Designing a minibinder for a Halorubraceae phosphatase

An arginine sits on a helix of our target, a dual specificity protein phosphatase family protein from Halorubraceae, and the starting 65-residue minibinder surrounds it with acidic and nonpolar side chains. All structures and binding effects here are computed, not measured, so experiments might tell a different story.

Target sequence: MNEIIPHLHIGDARTARALSEIDNPFDEVVTVGYARVLGRECPRESTTGDEFVFPDGPHEYETFEAAADYVLDAVESGEVTFVHCQAGVSRSCSVCAAVLAVHSGVDVDEARRRVKQVRPRVDPEQEVWSSATRYVDEHPRTD

Starting binder: SINLTPEELTQLKLAFTSRFDEIGQELEEEAKEKGYSEDEVDAMFDVESRIVAKKYNYLMKKLSQ

That arginine is target R14, and it forms salt bridges with binder E28, E38 and D42. The binder's first helix also lies across target M1, I22, P25 and F26, while its second runs past target R17, A18 and E21. Each design mutates the parent sequence, meaning the best one so far, and is compared with it.

The first design makes V41L and A53I in the second helix, where V41 rests on target R14 and A53 on target E21. It comes out behind in the prediction. L41 still meets R14, I53 adds target I22 and binder Y56 gains target D23, while binder R50 stops packing against E21. These contacts do not clearly explain the setback.

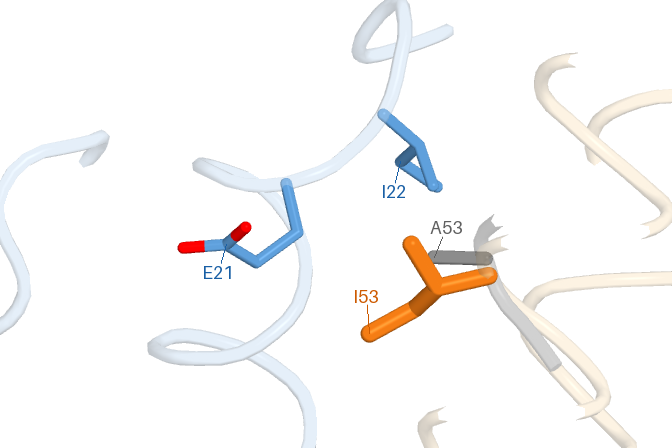
A53I beside target E21 and I22, with the old side chain gray, the new one orange and target residues blue. The close-ups each come from a single predicted structure, whose polar contacts are dashed; some don't hold up in repeat predictions, and the text doesn't count them.

D21N and E28L change two acids in the first helix. D21 touches target M1 and pairs with R119, though it lies near the like-charged target D12; E28 pairs with target R14. The calculation disfavors the pair. N21 keeps M1 and hydrogen bonds to R119, while L28 only grazes target R14 and R121. Losing the salt bridges probably costs more than easing the repulsion returns.

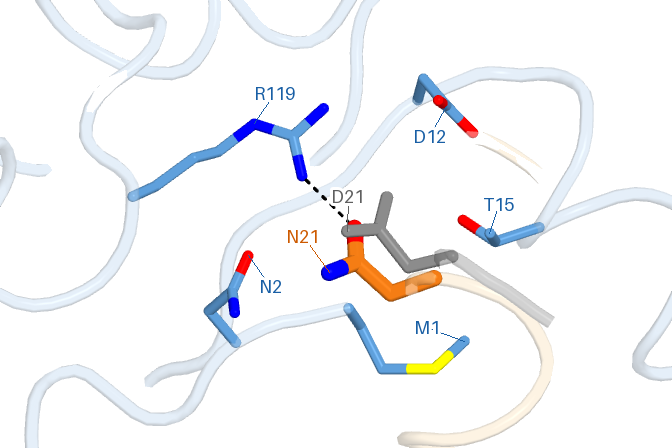
D21N with target M1, D12 and R119.

D42L replaces a second-helix aspartate that bridges to target R14 and R40. The mutation is expected to hurt. Leucine settles against target V37, L38 and R40, but the aspartate's salt bridges disappear, as do those of binder E38 and D39. Nonpolar contact seems a poor substitute for negative charge among these arginines.

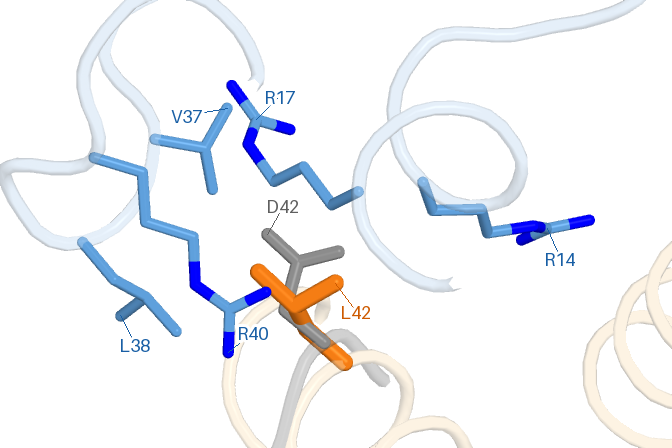
D42L with target R14, V37, L38 and R40.

D42W changes the same arginine-facing acid, together with F20S in the first helix, where the ring lies on target T15, A18 and I22. This design comes out far behind in the prediction. S20 hardly reaches T15 and A18, W42 leans on target A13, R14, R17 and A35, and the binder shifts position. Either the missing ring or the missing charge could be responsible.

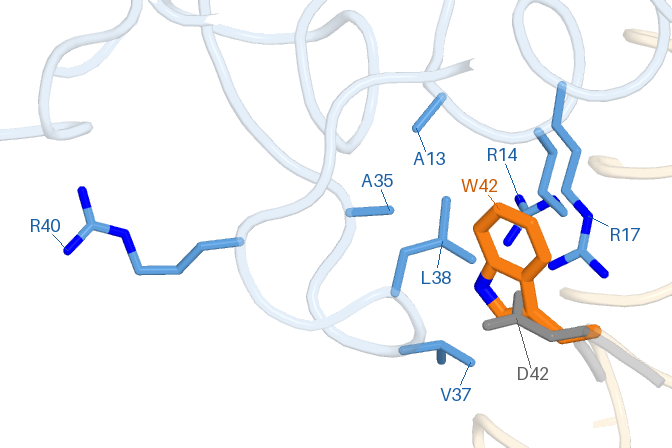
D42W with target A13, R14, R17 and A35.

D21F puts a ring in place of the aspartate that touches target M1 and pairs with R119. It is computed to be unfavorable. F21 lies against target N2 and R119 but cannot form a salt bridge, suggesting that the acid is worth having even with target D12 nearby.

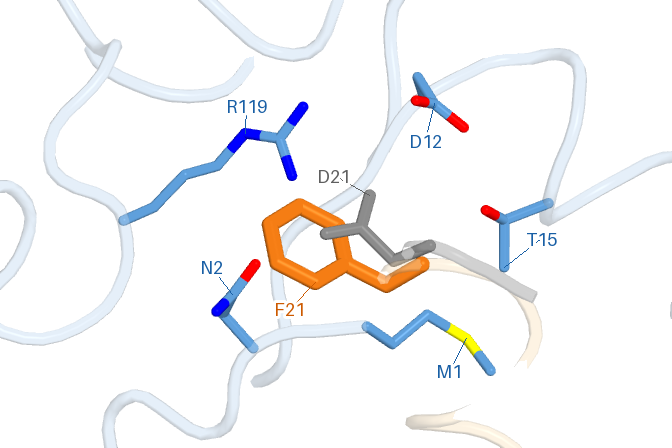
D21F with target M1, N2, D12 and R119.

Next come K13R and F45Q, one in each helix. K13 rests on target P25, and F45 covers target R14 and A18. The calculation strongly disfavors this design and cannot place the binder reliably, so there are no new contacts to read. Trading a broad nonpolar ring for an amide is a plausible cause, though K13R may contribute.

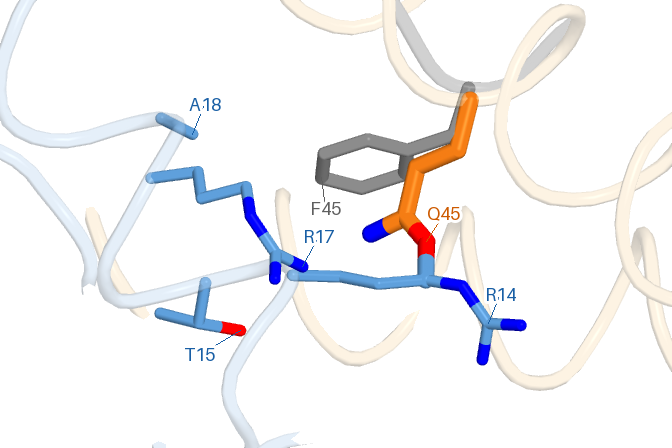
F45Q with target R14 and A18.

L14Y alters a first-helix leucine nestled among target H9, P25, F26 and V80. The result is inferior by the score. Tyrosine keeps all those neighbors and adds target M1, so the contacts alone offer no explanation. Perhaps its rigid ring and hydroxyl fit the patch less comfortably.

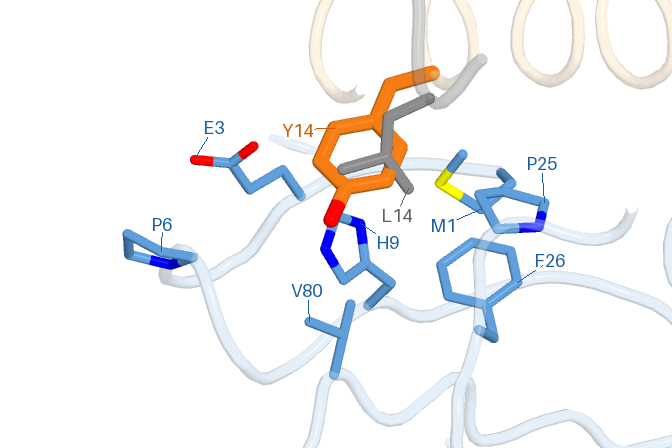
L14Y with target M1, H9, P25, F26 and V80.

S49N and N57Y both fall in the second helix. S49 brushes target A18, and N57 hydrogen bonds to the backbone of target E21. Together they are expected to hurt badly, and no dependable bound arrangement emerges. Tyrosine may be unable to replace that hydrogen bond, or asparagine may crowd position 49.

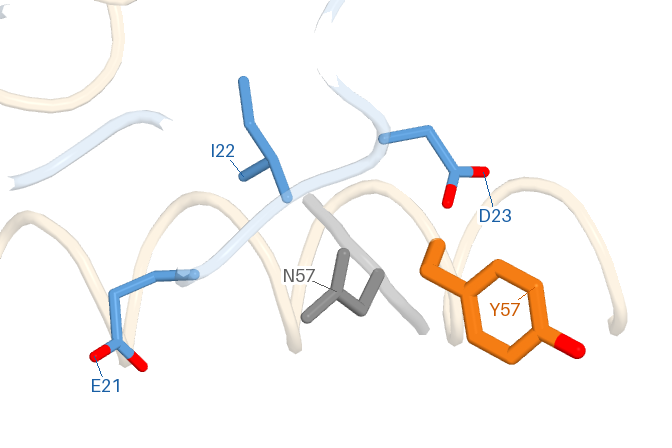
N57Y, laid onto the parent sequence's pose, with target E21, I22 and D23.

F16Y adds a hydroxyl to a ring touching target I22, while A53F enlarges the alanine beside target E21. This pair is computed to be highly unfavorable. The binder's position becomes uncertain, possibly because both mutations add bulk against the same short stretch of target.

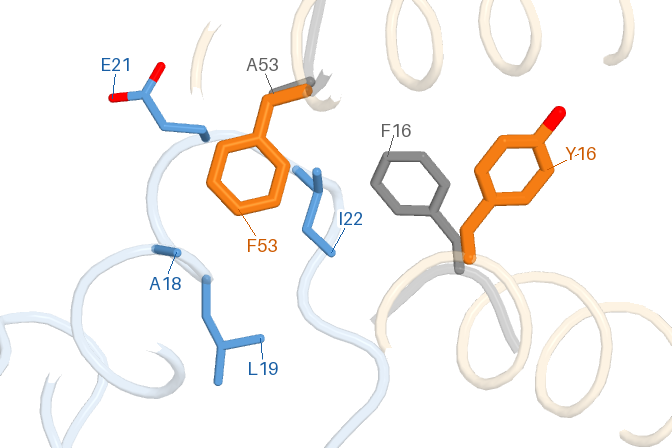
A53F and F16Y with target A18, L19, E21 and I22.

T17V swaps a hydroxyl for a methyl group in the first helix, where threonine contacts target M1 and P25. It comes out ahead in the prediction and becomes the parent sequence. V17 retains those partners and adds target L19 and F26, while binder S18 and D21 gain hydrogen bonds to the backbone of M1. Binder L14 loses target V80. Valine is about the size of threonine, so the likely benefit is a better match to nonpolar surroundings.

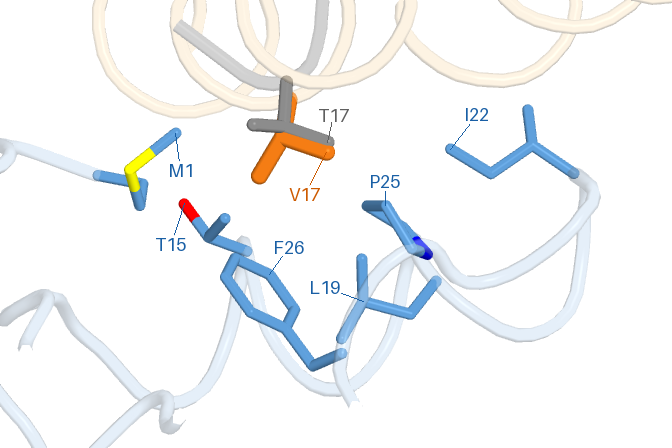
T17V with target M1, L19, P25 and F26.

With V17 in place, L14R and S49D introduce charges. L14 now sits against target M1, P25 and F26, and S49 lightly touches target A18. The design is far inferior by the score, with no trustworthy placement of the binder. Burying arginine in a nonpolar patch would be costly, although the new aspartate could also be at fault.

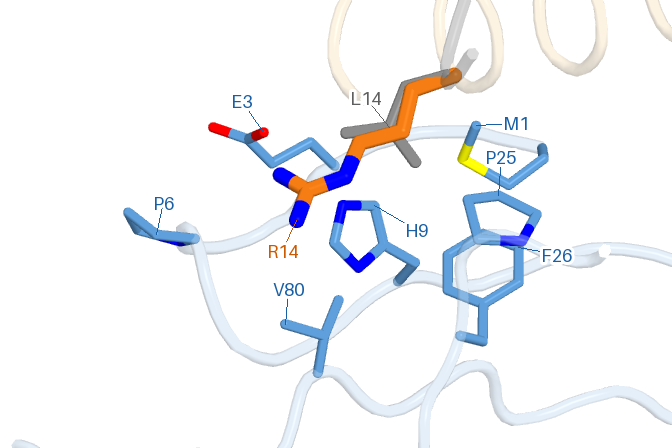
L14R with target M1, P25 and F26.

L14P and F45L change that leucine on target M1, P25 and F26 and the ring over target R14 and A18. The calculation heavily disfavors them and leaves the binding geometry unresolved. Proline lacks the backbone hydrogen a helix relies on and may distort the first helix, while leucine at 45 offers less surface than phenylalanine.

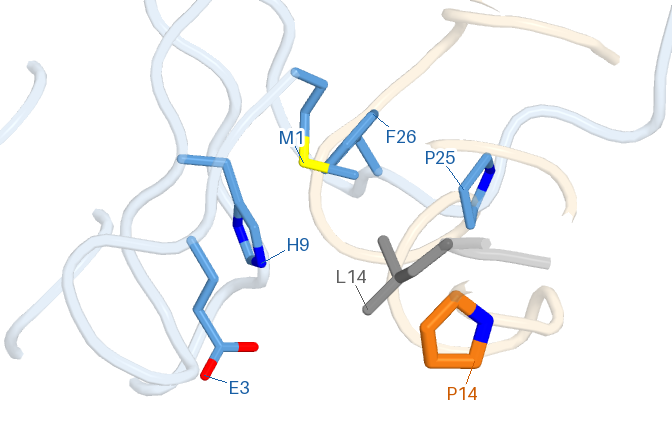
L14P, laid onto the parent sequence's pose, with target M1, P25 and F26.

F20H and D21R are neighbors. F20 contacts target T15, A18 and I22, and D21 engages target R119 and the backbone of M1. The combination falls far behind in the prediction, and no convincing complex forms. Histidine is more polar than phenylalanine, and arginine would bring a positive charge toward R119; either could be damaging.

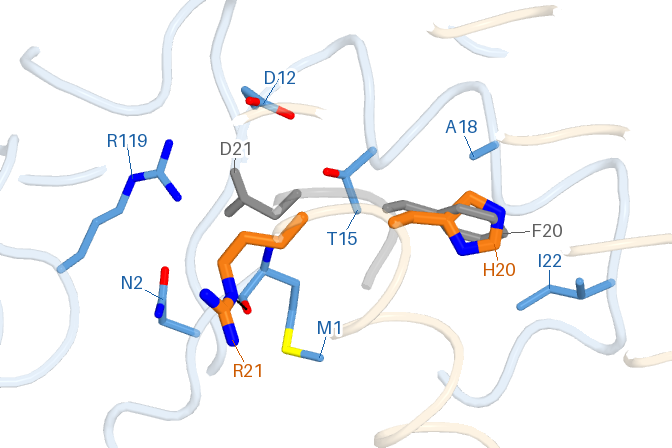
D21R and F20H with target M1, T15, A18, I22 and R119.

K13I and L14V place branched side chains where K13 meets target P25 and L14 meets target M1, P25 and F26. They are expected to hurt considerably. I13 holds on to P25, but V14 only skims target M1 and H9. Valine appears too short to fill leucine's place, though both new residues also tend to be poorer helix formers.

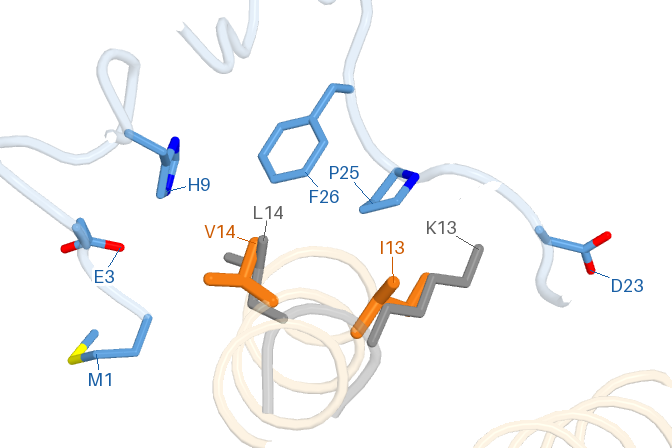
L14V and K13I with target M1, H9, P25 and F26.

F45A and Y56D replace two rings in the second helix. F45 lies over target R14 and A18; Y56 touches target I22 and D23 and hydrogen bonds to the latter's backbone. The outcome is computed to be very unfavorable. A45 keeps only R14, D56 makes no lasting contact, and binder F20 loses I22. The lost packing probably matters, but this design cannot say which ring matters more.

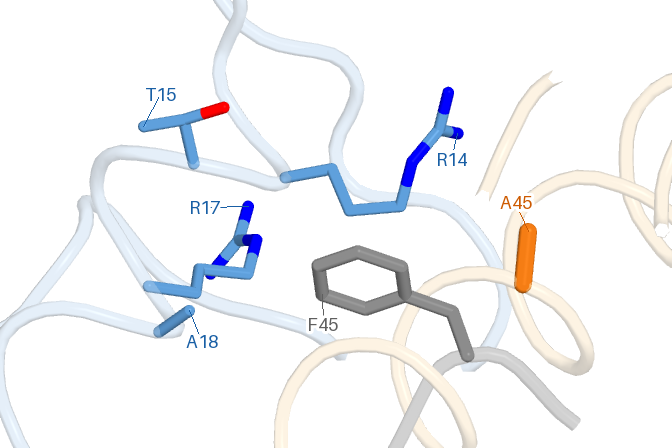
F45A with target R14 and A18.

Y56S changes the same tyrosine on target I22 and D23, alongside E48Q at a second-helix position with no stable target partner. The calculation favors this design, and both mutations join T17V in the parent sequence. Q48 still has no partner and S56 just brushes I22, but binder K13 now forms a salt bridge with D23. Removing the ring may make room for that pairing, though E48Q could help by changing the overall charge. In hindsight, the previous loss more likely came from F45A, or from putting an acid near target D23, than from removing tyrosine.

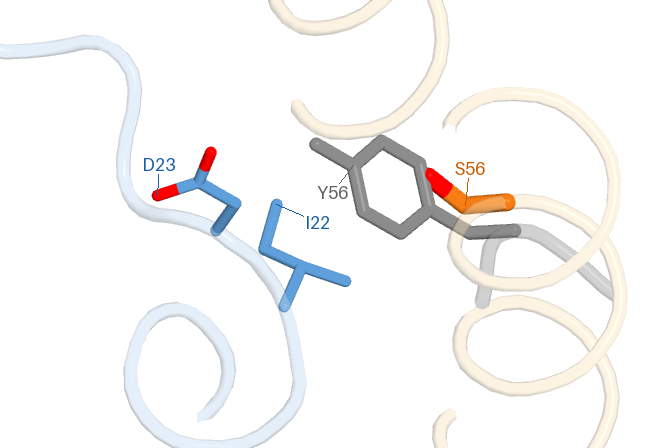
Y56S with target I22 and D23.

G24E gives a side chain to a first-helix glycine that scarcely meets target R14, and F45Y adds a hydroxyl to the ring on target R14 and A18. The pair is inferior by the score. Y45 keeps the same partners, while E24 bridges to target R14 and R121 but sits close to target D12. Binder S18 also loses its hydrogen bond to target M1. Repulsion from D12 may offset the new salt bridges, or the hydroxyl may be poorly accommodated.

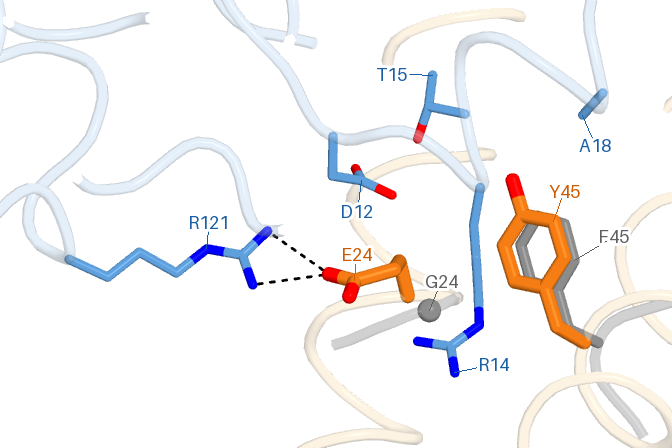
G24E and F45Y with target D12, R14, A18 and R121.

G24S changes that glycine at the edge of target R14, together with K55A at a second-helix position without a regular target contact. This design is expected to help, and both mutations enter the parent sequence. S24 hydrogen bonds to target D12 and R14, while A55 stays out of the interface. Binder D46 gains a salt bridge to target R17 as binder R50 loses its own to target E21. A small, neutral hydroxyl plausibly suits a spot between opposite charges, although K55A may share the credit.

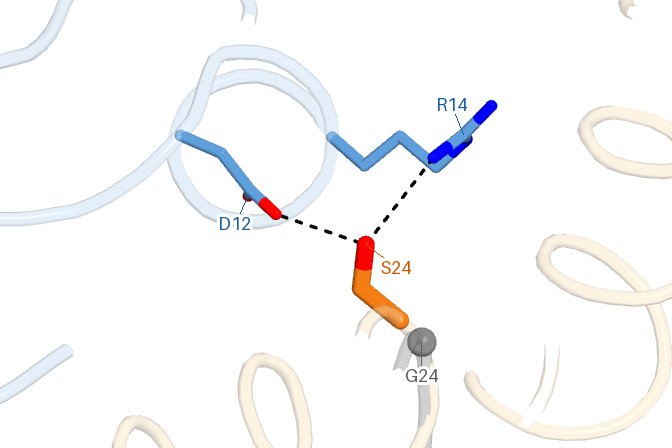
G24S with target D12 and R14.

F20P replaces the ring lying on target T15, A18 and I22. It is strongly disfavored by the calculation, which finds no reliable way to seat the binder. Proline both removes the aromatic surface and risks kinking the helix, and either effect could account for the result.

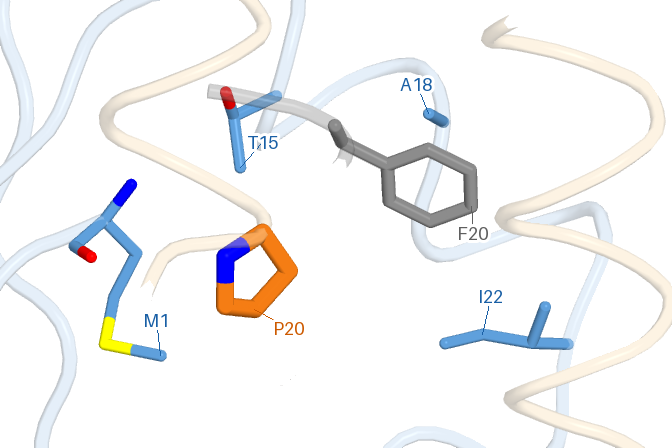
F20P, laid onto the parent sequence's pose, with target T15, A18 and I22.

The best design overall therefore carries T17V, G24S, E48Q, K55A and Y56S. It comes out far ahead of the starting binder in the prediction, and its interface is modelled with confidence.

Final binder: SINLTPEELTQLKLAFVSRFDEISQELEEEAKEKGYSEDEVDAMFDVQSRIVAKASNYLMKKLSQ

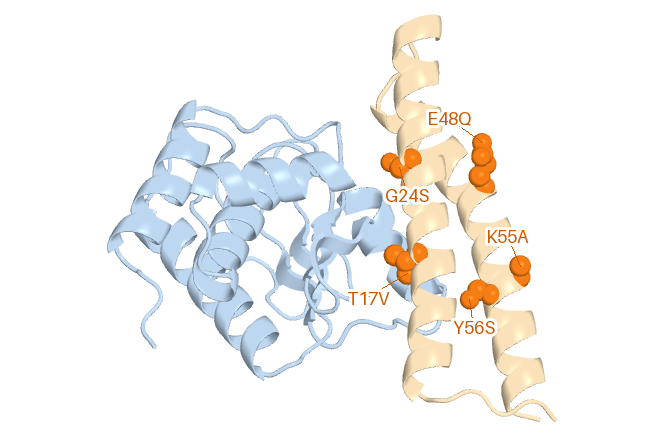
The whole final complex, with the target pale blue, the binder pale orange and side chains that differ from the start as orange spheres.

Against this target, the predictions favor a first helix with a closely fitted nonpolar face: leucine at 14 and valine at 17 against target M1, P25 and F26, and phenylalanine at 20 against target T15, A18 and I22. Around that face they favor specific polar partners, with binder K13 beside target D23, binder D21 paired with target R119, and a small serine at 24 reaching target D12 and R14.

On the second helix, the favored designs keep acids at 38, 39, 42 and 46 facing target R14, R17 and R40, with the most direct evidence for D42. They also keep F45 over target R14 and A18, and A53 and N57 beside target E21, while position 56 can be small. The predictions argue against making binder D21 or D42 nonpolar, resizing L14 or putting proline in the first helix. Replacing F45 and enlarging A53 also look unpromising, though those changes appear only alongside other mutations.